An asparagine on a helix was the most distinctive residue of this site, a small polar side chain contacted by both CDR1 and CDR3 of the starting nanobody. It belonged to the target, the flagellar secretion chaperone FliS from a Clostridiales bacterium. Everything I say about structure and binding comes from computational predictions, and none of it was measured.

Target sequence: MNAQYQRYQKQSVNALTSGEQLVLLFEQACVNISKSINFIEKNDIFGAHNSIIKTENIFYYLIDNLDLTYPISANLFSLYNFITDRLVQANIKKDAKILYEVQKLTCELRDTWKEAEYLSRNGASK

Starting nanobody: EVQLLESGGGLVQAGDSLRLSCAASGRTFRTKAMGWFRQAPGKEREFVAAILRSDGSTYYADSVKGRFTISRDNAKNTVYLQMNSLKPEDTAIYYCAAGTQSNSRYVPLEVAYYYWGQGTQVTVSS

Predicted complex (target, then binder):
């Protein structure tokens, strides 16, 4: 049990590409944003705060790990920084409308990278 | 959000010195690098100097090495650019910029700086 689990964890980490890691992070961000919206609608201020902070931390990590030598990264850097500023405002105001805006952007990023990863693994180049 | 306020620009003669200041306010933990870019008339904006928050490491464009010195006052979230032995070709609008990316490889890249000041004019007459 422990040896197989450790091998799987080790293999998963070693087999993950930056594309696979990106998709996982965006999926987690989408989940956290959905949770934050639900918490706000229930007037759960503590839950909303925690879910928004978790989402911010994912984007801080994405910003730190962008390779800015690629042209696409300029737009992503700008977009990720914009999202963190919006998340801060959403948290201050407890404003679900801002969170819906961020959710749309984040889930589109997830879907875009997921399709790119799928095409990469199946030998298609797009 | 981070706001940047430059000061200290002006008109000087070749060979003179000038000291620029840039005060950061707001969410200053976002400022992983702070520095200066400049734009001469009809030219693209270019990197001048920067300092990292993490270890105080400094970076300079080749054209200013030995003449300009960047320093930081962490308690005031302020950076200074001491400009000595000024030349007419140093004439430009000097912009303070703050980067949200911590990788030193990207320090001279304009794209790595998300927050910008309004700029201060430095004019060096012959």
């Amino acid at each position: 049990m422990n040896a197989q689990y450790q091998r799987y964890q080790k293999q998963s980490v070693n087999a993950l590409t930056s594309g696979e890691q990106l998709v996982l992070l965006f999926e987690q961000a989408c989940v956290n944003i959905s949770k934050s919206i639900n918490f706000i609608e229930k007037n759960d201020i503590f839950g909303a705060h925690n879910s928004i902070i978790k989402t911010e931390n994912i984007f801080y990590y994405l910003i730190d790990n962008l390779d800015l030598t690629y042209p696409i990264s300029a737009n992503l850097f700008s977009l990720y920084n914009f999202i963190t500023d919006r998340l801060v405002q959403a948290n201050i105001k407890k404003d679900a409308k801002i969170l819906y805006e961020v959710q749309k952007l984040t889930c589109e990023l997830r879907d875009t990278w997921k399709e790119a990863e799928y095409l990469s693994r199946n030998g298609a180049s797009k | 959000e981070v706001q940047l306020l430059e000061s200290g620009g002006g008109l000087v003669q070749a060979g003179d010195s000038l000291r620029l200041s840039c005060a950061a306010s707001g969410r200053t933990f976002r400022t992983k690098a702070m520095g200066w870019f400049r734009q001469a008339p009809g030219k693209e904006r270019e990197f001048v100097a920067a300092i990292l928050r993490s270890d105080g490491s400094t970076y300079y464009a080749d054209s200013v090495k030995g003449r300009f010195t960047i320093s930081r006052d962490n308690a005031k979230n302020t950076v200074y650019l001491q400009m000595n032995s000024l030349k007419p070709e140093d004439t430009a609008i000097y912009y303070c910029a703050a980067g949200t990316q911590s990788n030193s490889r990207y320090v001279p890249l304009e794209v790595a700086y998300y927050y910008w000041g309004q700029g201060t004019q430095v004019t060096v007459s012959s």

Numbering runs sequentially along each chain, with no antibody scheme. The asparagine was FliS N81. From the nanobody's CDR1, R27 formed a salt bridge with target E56, hydrogen-bonded to Y60 and lay against V88, while R30 rested on Y60 and hydrogen-bonded to N81. From CDR3, T100 also bonded to N81, Y114 covered S78 and N81, and Y115 bonded to D85. Q101, Y106 and V111 met the target between I63 and F77, a stretch that included the L66 to T69 loop.

All mutations were in the nanobody. Each mutant was made from, and compared with, the best design so far, which I call the parent sequence.

F29L with Y114K was called far worse in the prediction. In CDR1, F29 had only grazed target Y60, whereas Y114 had laid its ring across S78 and N81. The mutant could not be placed reliably on FliS, so there were no new contacts to inspect. A flexible, charged lysine was plausibly a poor substitute for that flat ring, though F29L may have contributed.

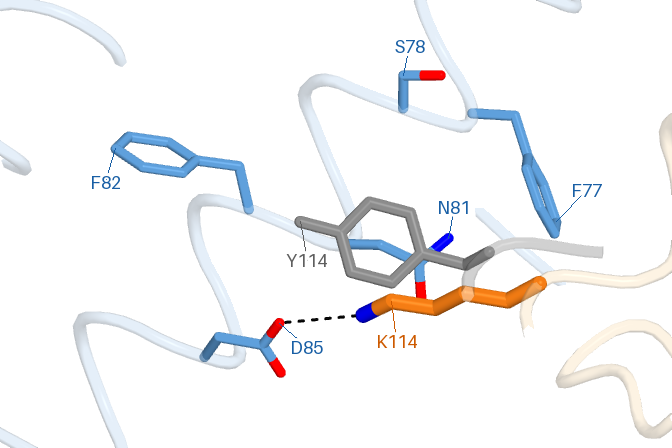
Y114K beside target S78 and N81, with the old side chain in gray, the new one in orange and target residues in blue. Throughout, dashed lines are the polar contacts of just the one model drawn; the text counts only contacts that most of the models share.

Relative to the parent sequence, Y113W and Y114L made the predicted interaction much weaker. Y113, in CDR3, had been at the fringe of the interface, brushing target F77, and the mutant gave no trustworthy binding mode. Leucine kept position 114 hydrophobic but lacked a ring and a hydroxyl. Either that loss or the bulkier tryptophan next door could have been responsible.

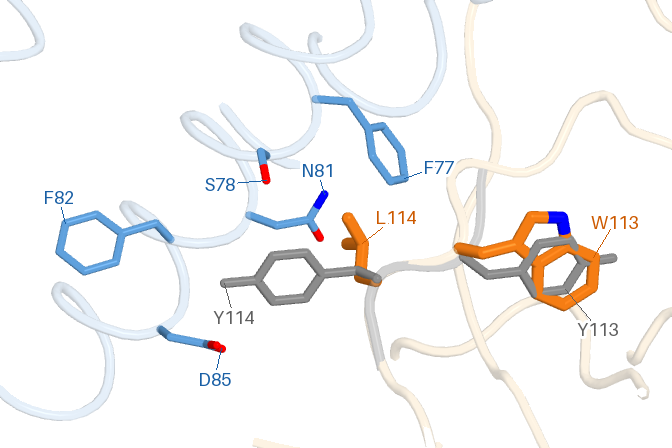
Y114L and Y113W near target F77, S78 and N81, overlaid on the parent's pose.

The Y106T, L109M mutant's predicted affinity was higher than the parent's. Y106 had hydrogen-bonded to target D67 and leaned on D67 and L68, while the smaller threonine kept only the L68 contact. Further along CDR3, L109 had hardly reached L68, but methionine settled against T69. Nanobody R105 also gained a salt bridge with D67, although Q101 lost its packing on F77. Perhaps removing the ring let the arginine reach the acid, but the two mutations were not separated. Both went into the parent sequence.

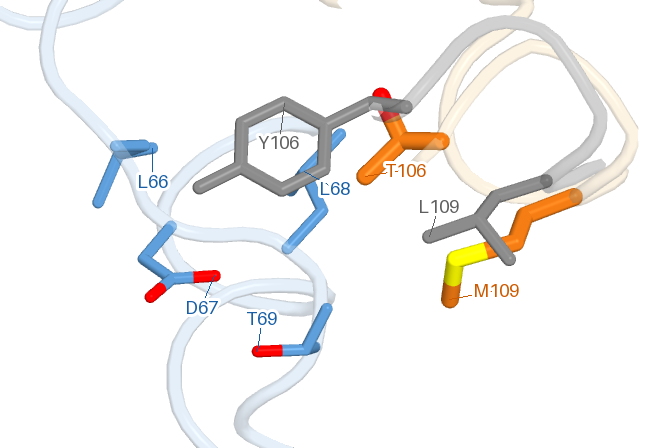
Y106T and L109M beside target D67, L68 and T69.

With F29M and Y114N, the modelled complex weakened sharply. In this parent, Y114 hydrogen-bonded to the backbone of target F82 as well as covering S78 and N81, and F29 still only skimmed Y60. No dependable pose emerged for the mutant. Asparagine can form hydrogen bonds, but it was probably too short to do the tyrosine's job, and the effect of the methionine remained unknown.

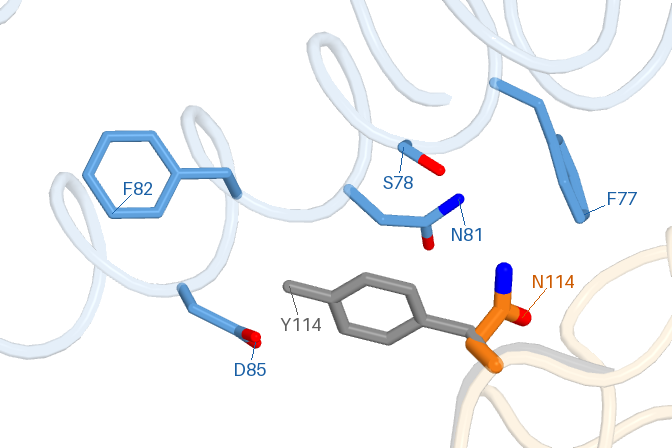
Y114N near target S78, N81 and F82.

For K32E with Y115E, the computed verdict was far worse. K32 in CDR1 had formed a salt bridge with target D64, and Y115 had both hydrogen-bonded to D85 and rested against it. The mutant's position on FliS was unresolved. Each mutation put a carboxylate where the partner had been an aspartate, so charge repulsion was a reasonable suspect at either site.

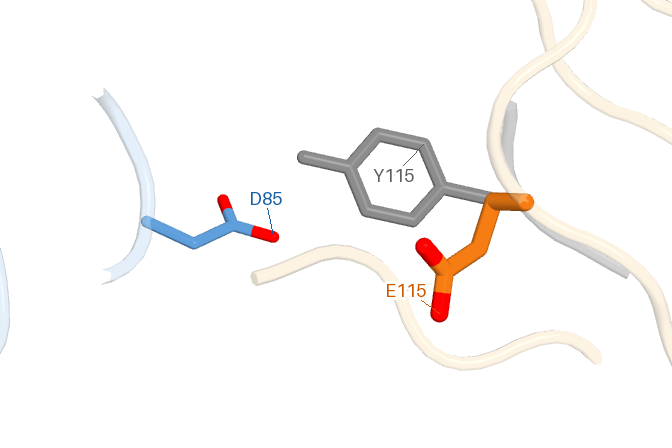
Y115E beside target D85, overlaid on the parent's pose.

Compared with the parent, R30G and Y114D left the predicted interaction far weaker. R30 had lain on target Y60 and bonded to N81, and glycine had no side chain for either job. Aspartate replaced the ring over S78 and N81 with a short acid, not far from target D85. No convincing complex was found, perhaps because N81 lost two neighbours at once.

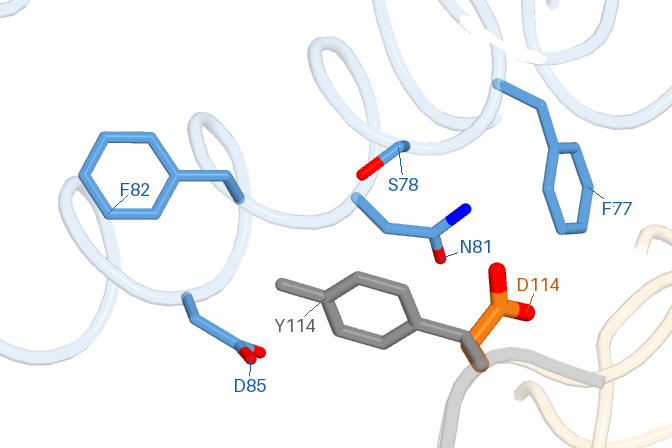
Y114D near target S78, N81 and D85, overlaid on the parent's pose.

The K32H, T100L, Y114H mutant appeared to have much lower affinity in the model. Its docking was too uncertain to read, but the parent showed what was at stake. Histidine at 32 was shorter than the lysine that had reached target D64, and usually uncharged. Leucine at 100 had no hydroxyl to bond to N81, and histidine at 114 offered a smaller ring to S78 and N81. Any of these could have mattered.

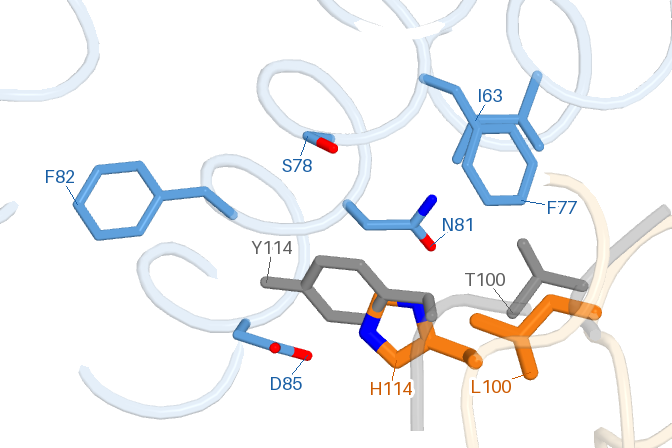
Y114H and T100L near target S78, N81 and F82.

Owing to R27Y, R53W and D55G together, the predicted complex strengthened. By this point R27 was only packing on target V88, without its starting salt bridge, and tyrosine kept that contact. An uncharged ring seemed a reasonable partner for a valine. Positions 53 and 55, in CDR2, had no consistent target contact before or after, and R30 gained a hydrogen bond to the backbone of Y60. The contacts did not show which mutation helped, and all three were carried forward.

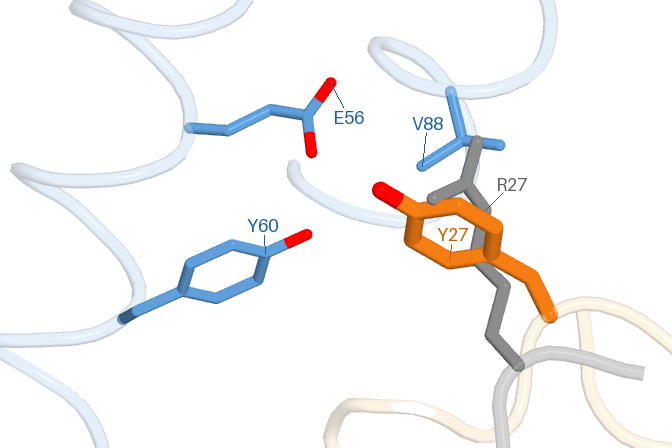
R27Y with target E56, Y60 and V88.

Y27L, T106S and Y114R drew a prediction of far worse binding. The parent's residues had packed on target V88, on L68, and on S78 and N81, respectively, and the mutant had no credible placement. The first two mutations trimmed nonpolar surface. Arginine at 114, like lysine earlier, put a long cation in place of the ring, and the proximity of acidic D85 apparently did not rescue the combination.

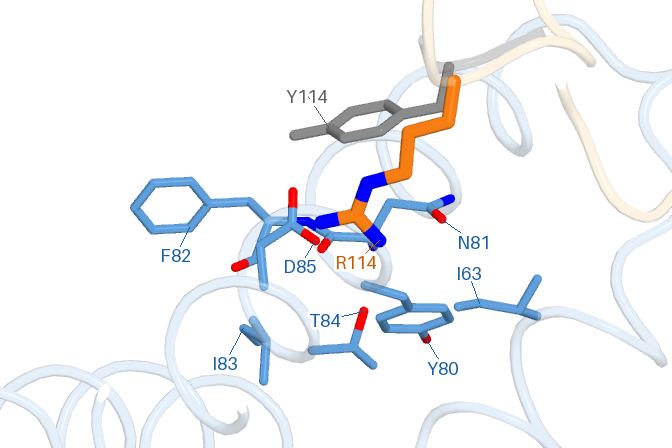
Y114R near target N81, F82 and D85, overlaid on the parent's pose.

Against the parent sequence, Y27R and T106F made the modelled interaction weaker. Arginine kept target V88 and added I92, phenylalanine spread from L68 onto D67 and T69, and nanobody M109 gained packing on L68. However, Q101 came off L68, and R30 lost its bond to the Y60 backbone. The larger ring may have disturbed the fit around the loop, though the arginine could share the blame. Touching more of the target did not make a better design here.

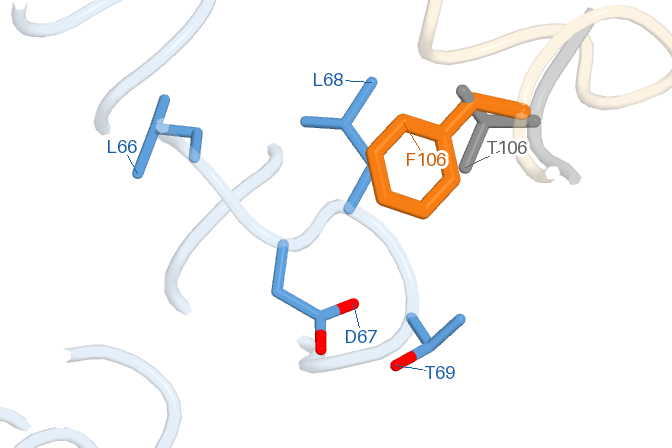
T106F beside target D67, L68 and T69.

Predicted affinity for the F29L, Y115D mutant was far below the parent's. F29 now sat properly against target Y60, so leucine removed an aromatic contact. Aspartate at 115 replaced a hydrogen-bond donor to D85 with a like charge. The model could not settle on a pose. This echoed the Y115E mutant, although neither acid was tested alone.

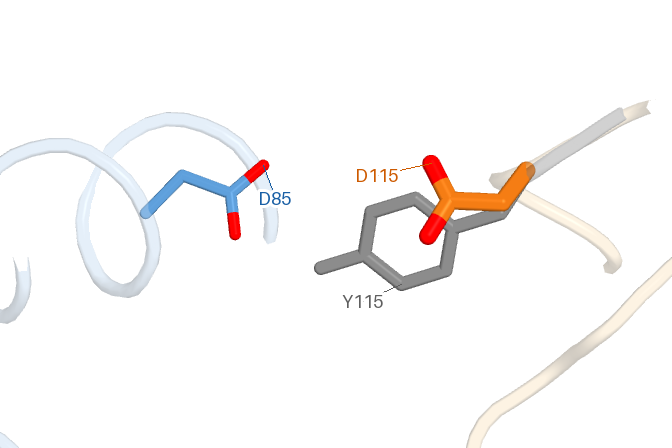
Y115D beside target D85, overlaid on the parent's pose.

With A33V and P108R, the complex was computed to strengthen. Neither position, in CDR1 and CDR3 respectively, held a steady contact with FliS before or after, and R30 actually lost its bond to the backbone of target Y60. The contacts did not explain the gain, and an effect on loop shape is only a guess. Both mutations joined the parent sequence.

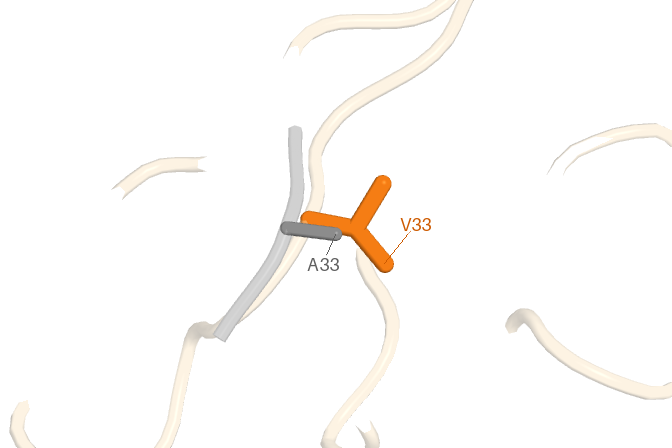
A33V, with no target residue close enough to be drawn.

The predicted call on R30M, Q101F and V111Y was far worse. R30 had rested on target Y60 and now formed a salt bridge with D64, which methionine could not do. Q101 had hydrogen-bonded to the backbone of I63 and L66 while touching L68, and phenylalanine had no polar group to offer. Tyrosine was also much bulkier than the valine that had sat on A74. No reliable structure was available to separate these possible costs.

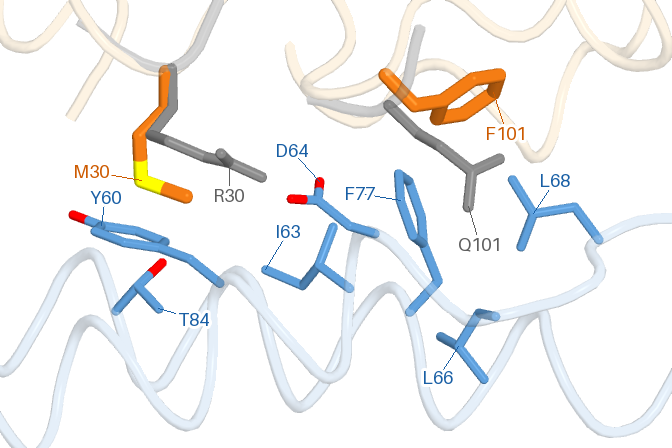
Q101F and R30M near target Y60, I63, D64 and L66, overlaid on the parent's pose.

Relative to the parent, Y27R, T106F and Y114F greatly weakened the predicted interaction. The parent's contacts with target V88, L68, S78 and N81 gave way to an undetermined pose. The first two mutations had earlier cost less and left a readable complex, which pointed toward Y114F and its missing hydroxyl. That was only suggestive, since the parent had acquired A33V and P108R in between.

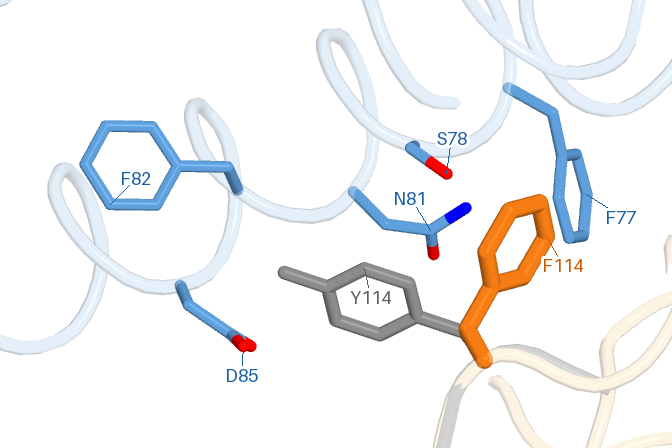
Y114F near target S78, N81 and F82, overlaid on the parent's pose.

The Q101Y, M109L, Y114I mutant's expected affinity was much lower than the parent's, and its binding mode was unclear. M109 had been only lightly touching target L68 and T69, so the other mutations were likelier causes. Tyrosine at 101 probably could not reproduce the glutamine's bonds to the I63 and L66 backbone, and branched isoleucine was a poor shape match for the ring over S78 and N81.

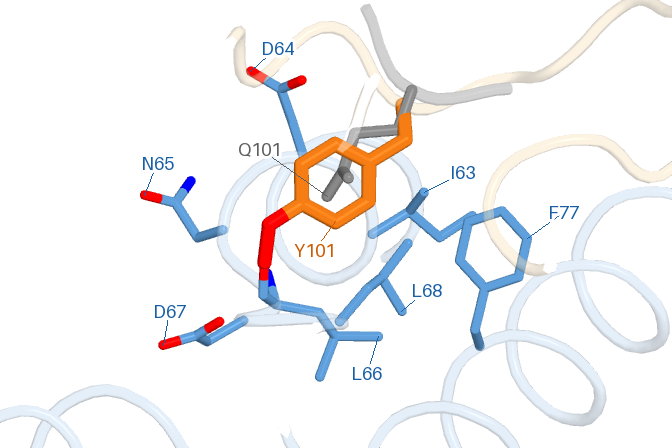
Q101Y near target I63, L66 and L68.

Owing to Y27N and Y115W, the predicted complex weakened greatly, though its contacts could still be read. Asparagine scarcely reached target V88, where tyrosine had packed. Tryptophan kept a hydrogen bond to D85 but no longer lay against it, and the nanobody's framework residue E1 lost its packing on D85 too. Keeping the hydrogen bond was apparently not enough when the surrounding fit loosened.

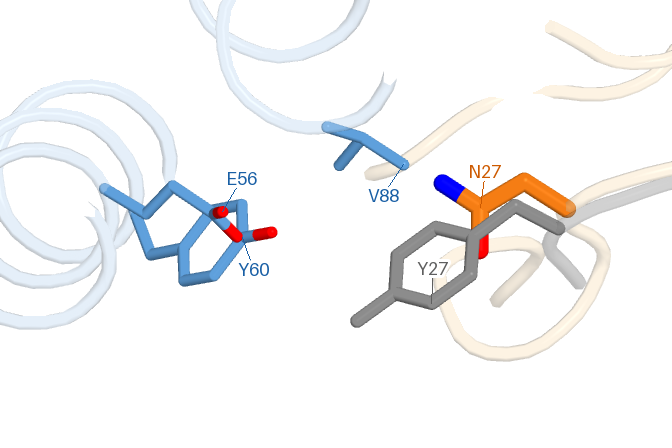
Y27N with target E56, Y60 and V88.

The best design overall carried R27Y, A33V, R53W, D55G, Y106T, P108R and L109M. It was predicted to be far better than the start, with a confidently modelled interface.

Final nanobody: EVQLLESGGGLVQAGDSLRLSCAASGYTFRTKVMGWFRQAPGKEREFVAAILWSGGSTYYADSVKGRFTISRDNAKNTVYLQMNSLKPEDTAIYYCAAGTQSNSRTVRMEVAYYYWGQGTQVTVSS

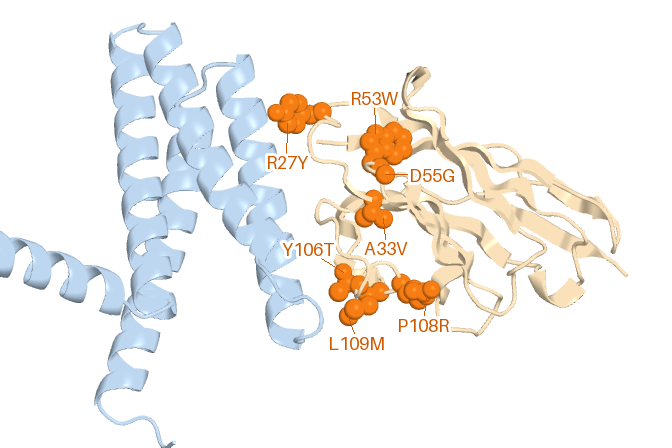
The final complex, with FliS in pale blue, the nanobody in pale orange and side chains that differ from the start as orange spheres.

Taken together, the predictions favored keeping the CDR3 core intact. That meant tyrosine at 114 over target S78 and N81, a small hydroxyl-bearing threonine at 100 bonded to N81, a glutamine amide at 101 for the I63 and L66 backbone, and tyrosine at 115 both bonding to and packing on D85. Every mutant that changed one of these fared far worse, although each carried other mutations too.

Around that core, the predictions favored arginine at 30 for target Y60 and D64, tyrosine at 27 against V88, and compact side chains at 106 and 111 against L68 and A74. The changes to avoid were replacing Y114, even with another ring, introducing acids opposite D64 or D85, and putting aromatics at 101 or 106. The gains came in mutants that changed the edges of the interface or positions outside it, while leaving the nanobody's contacts with N81 and D85 from CDR3 in place.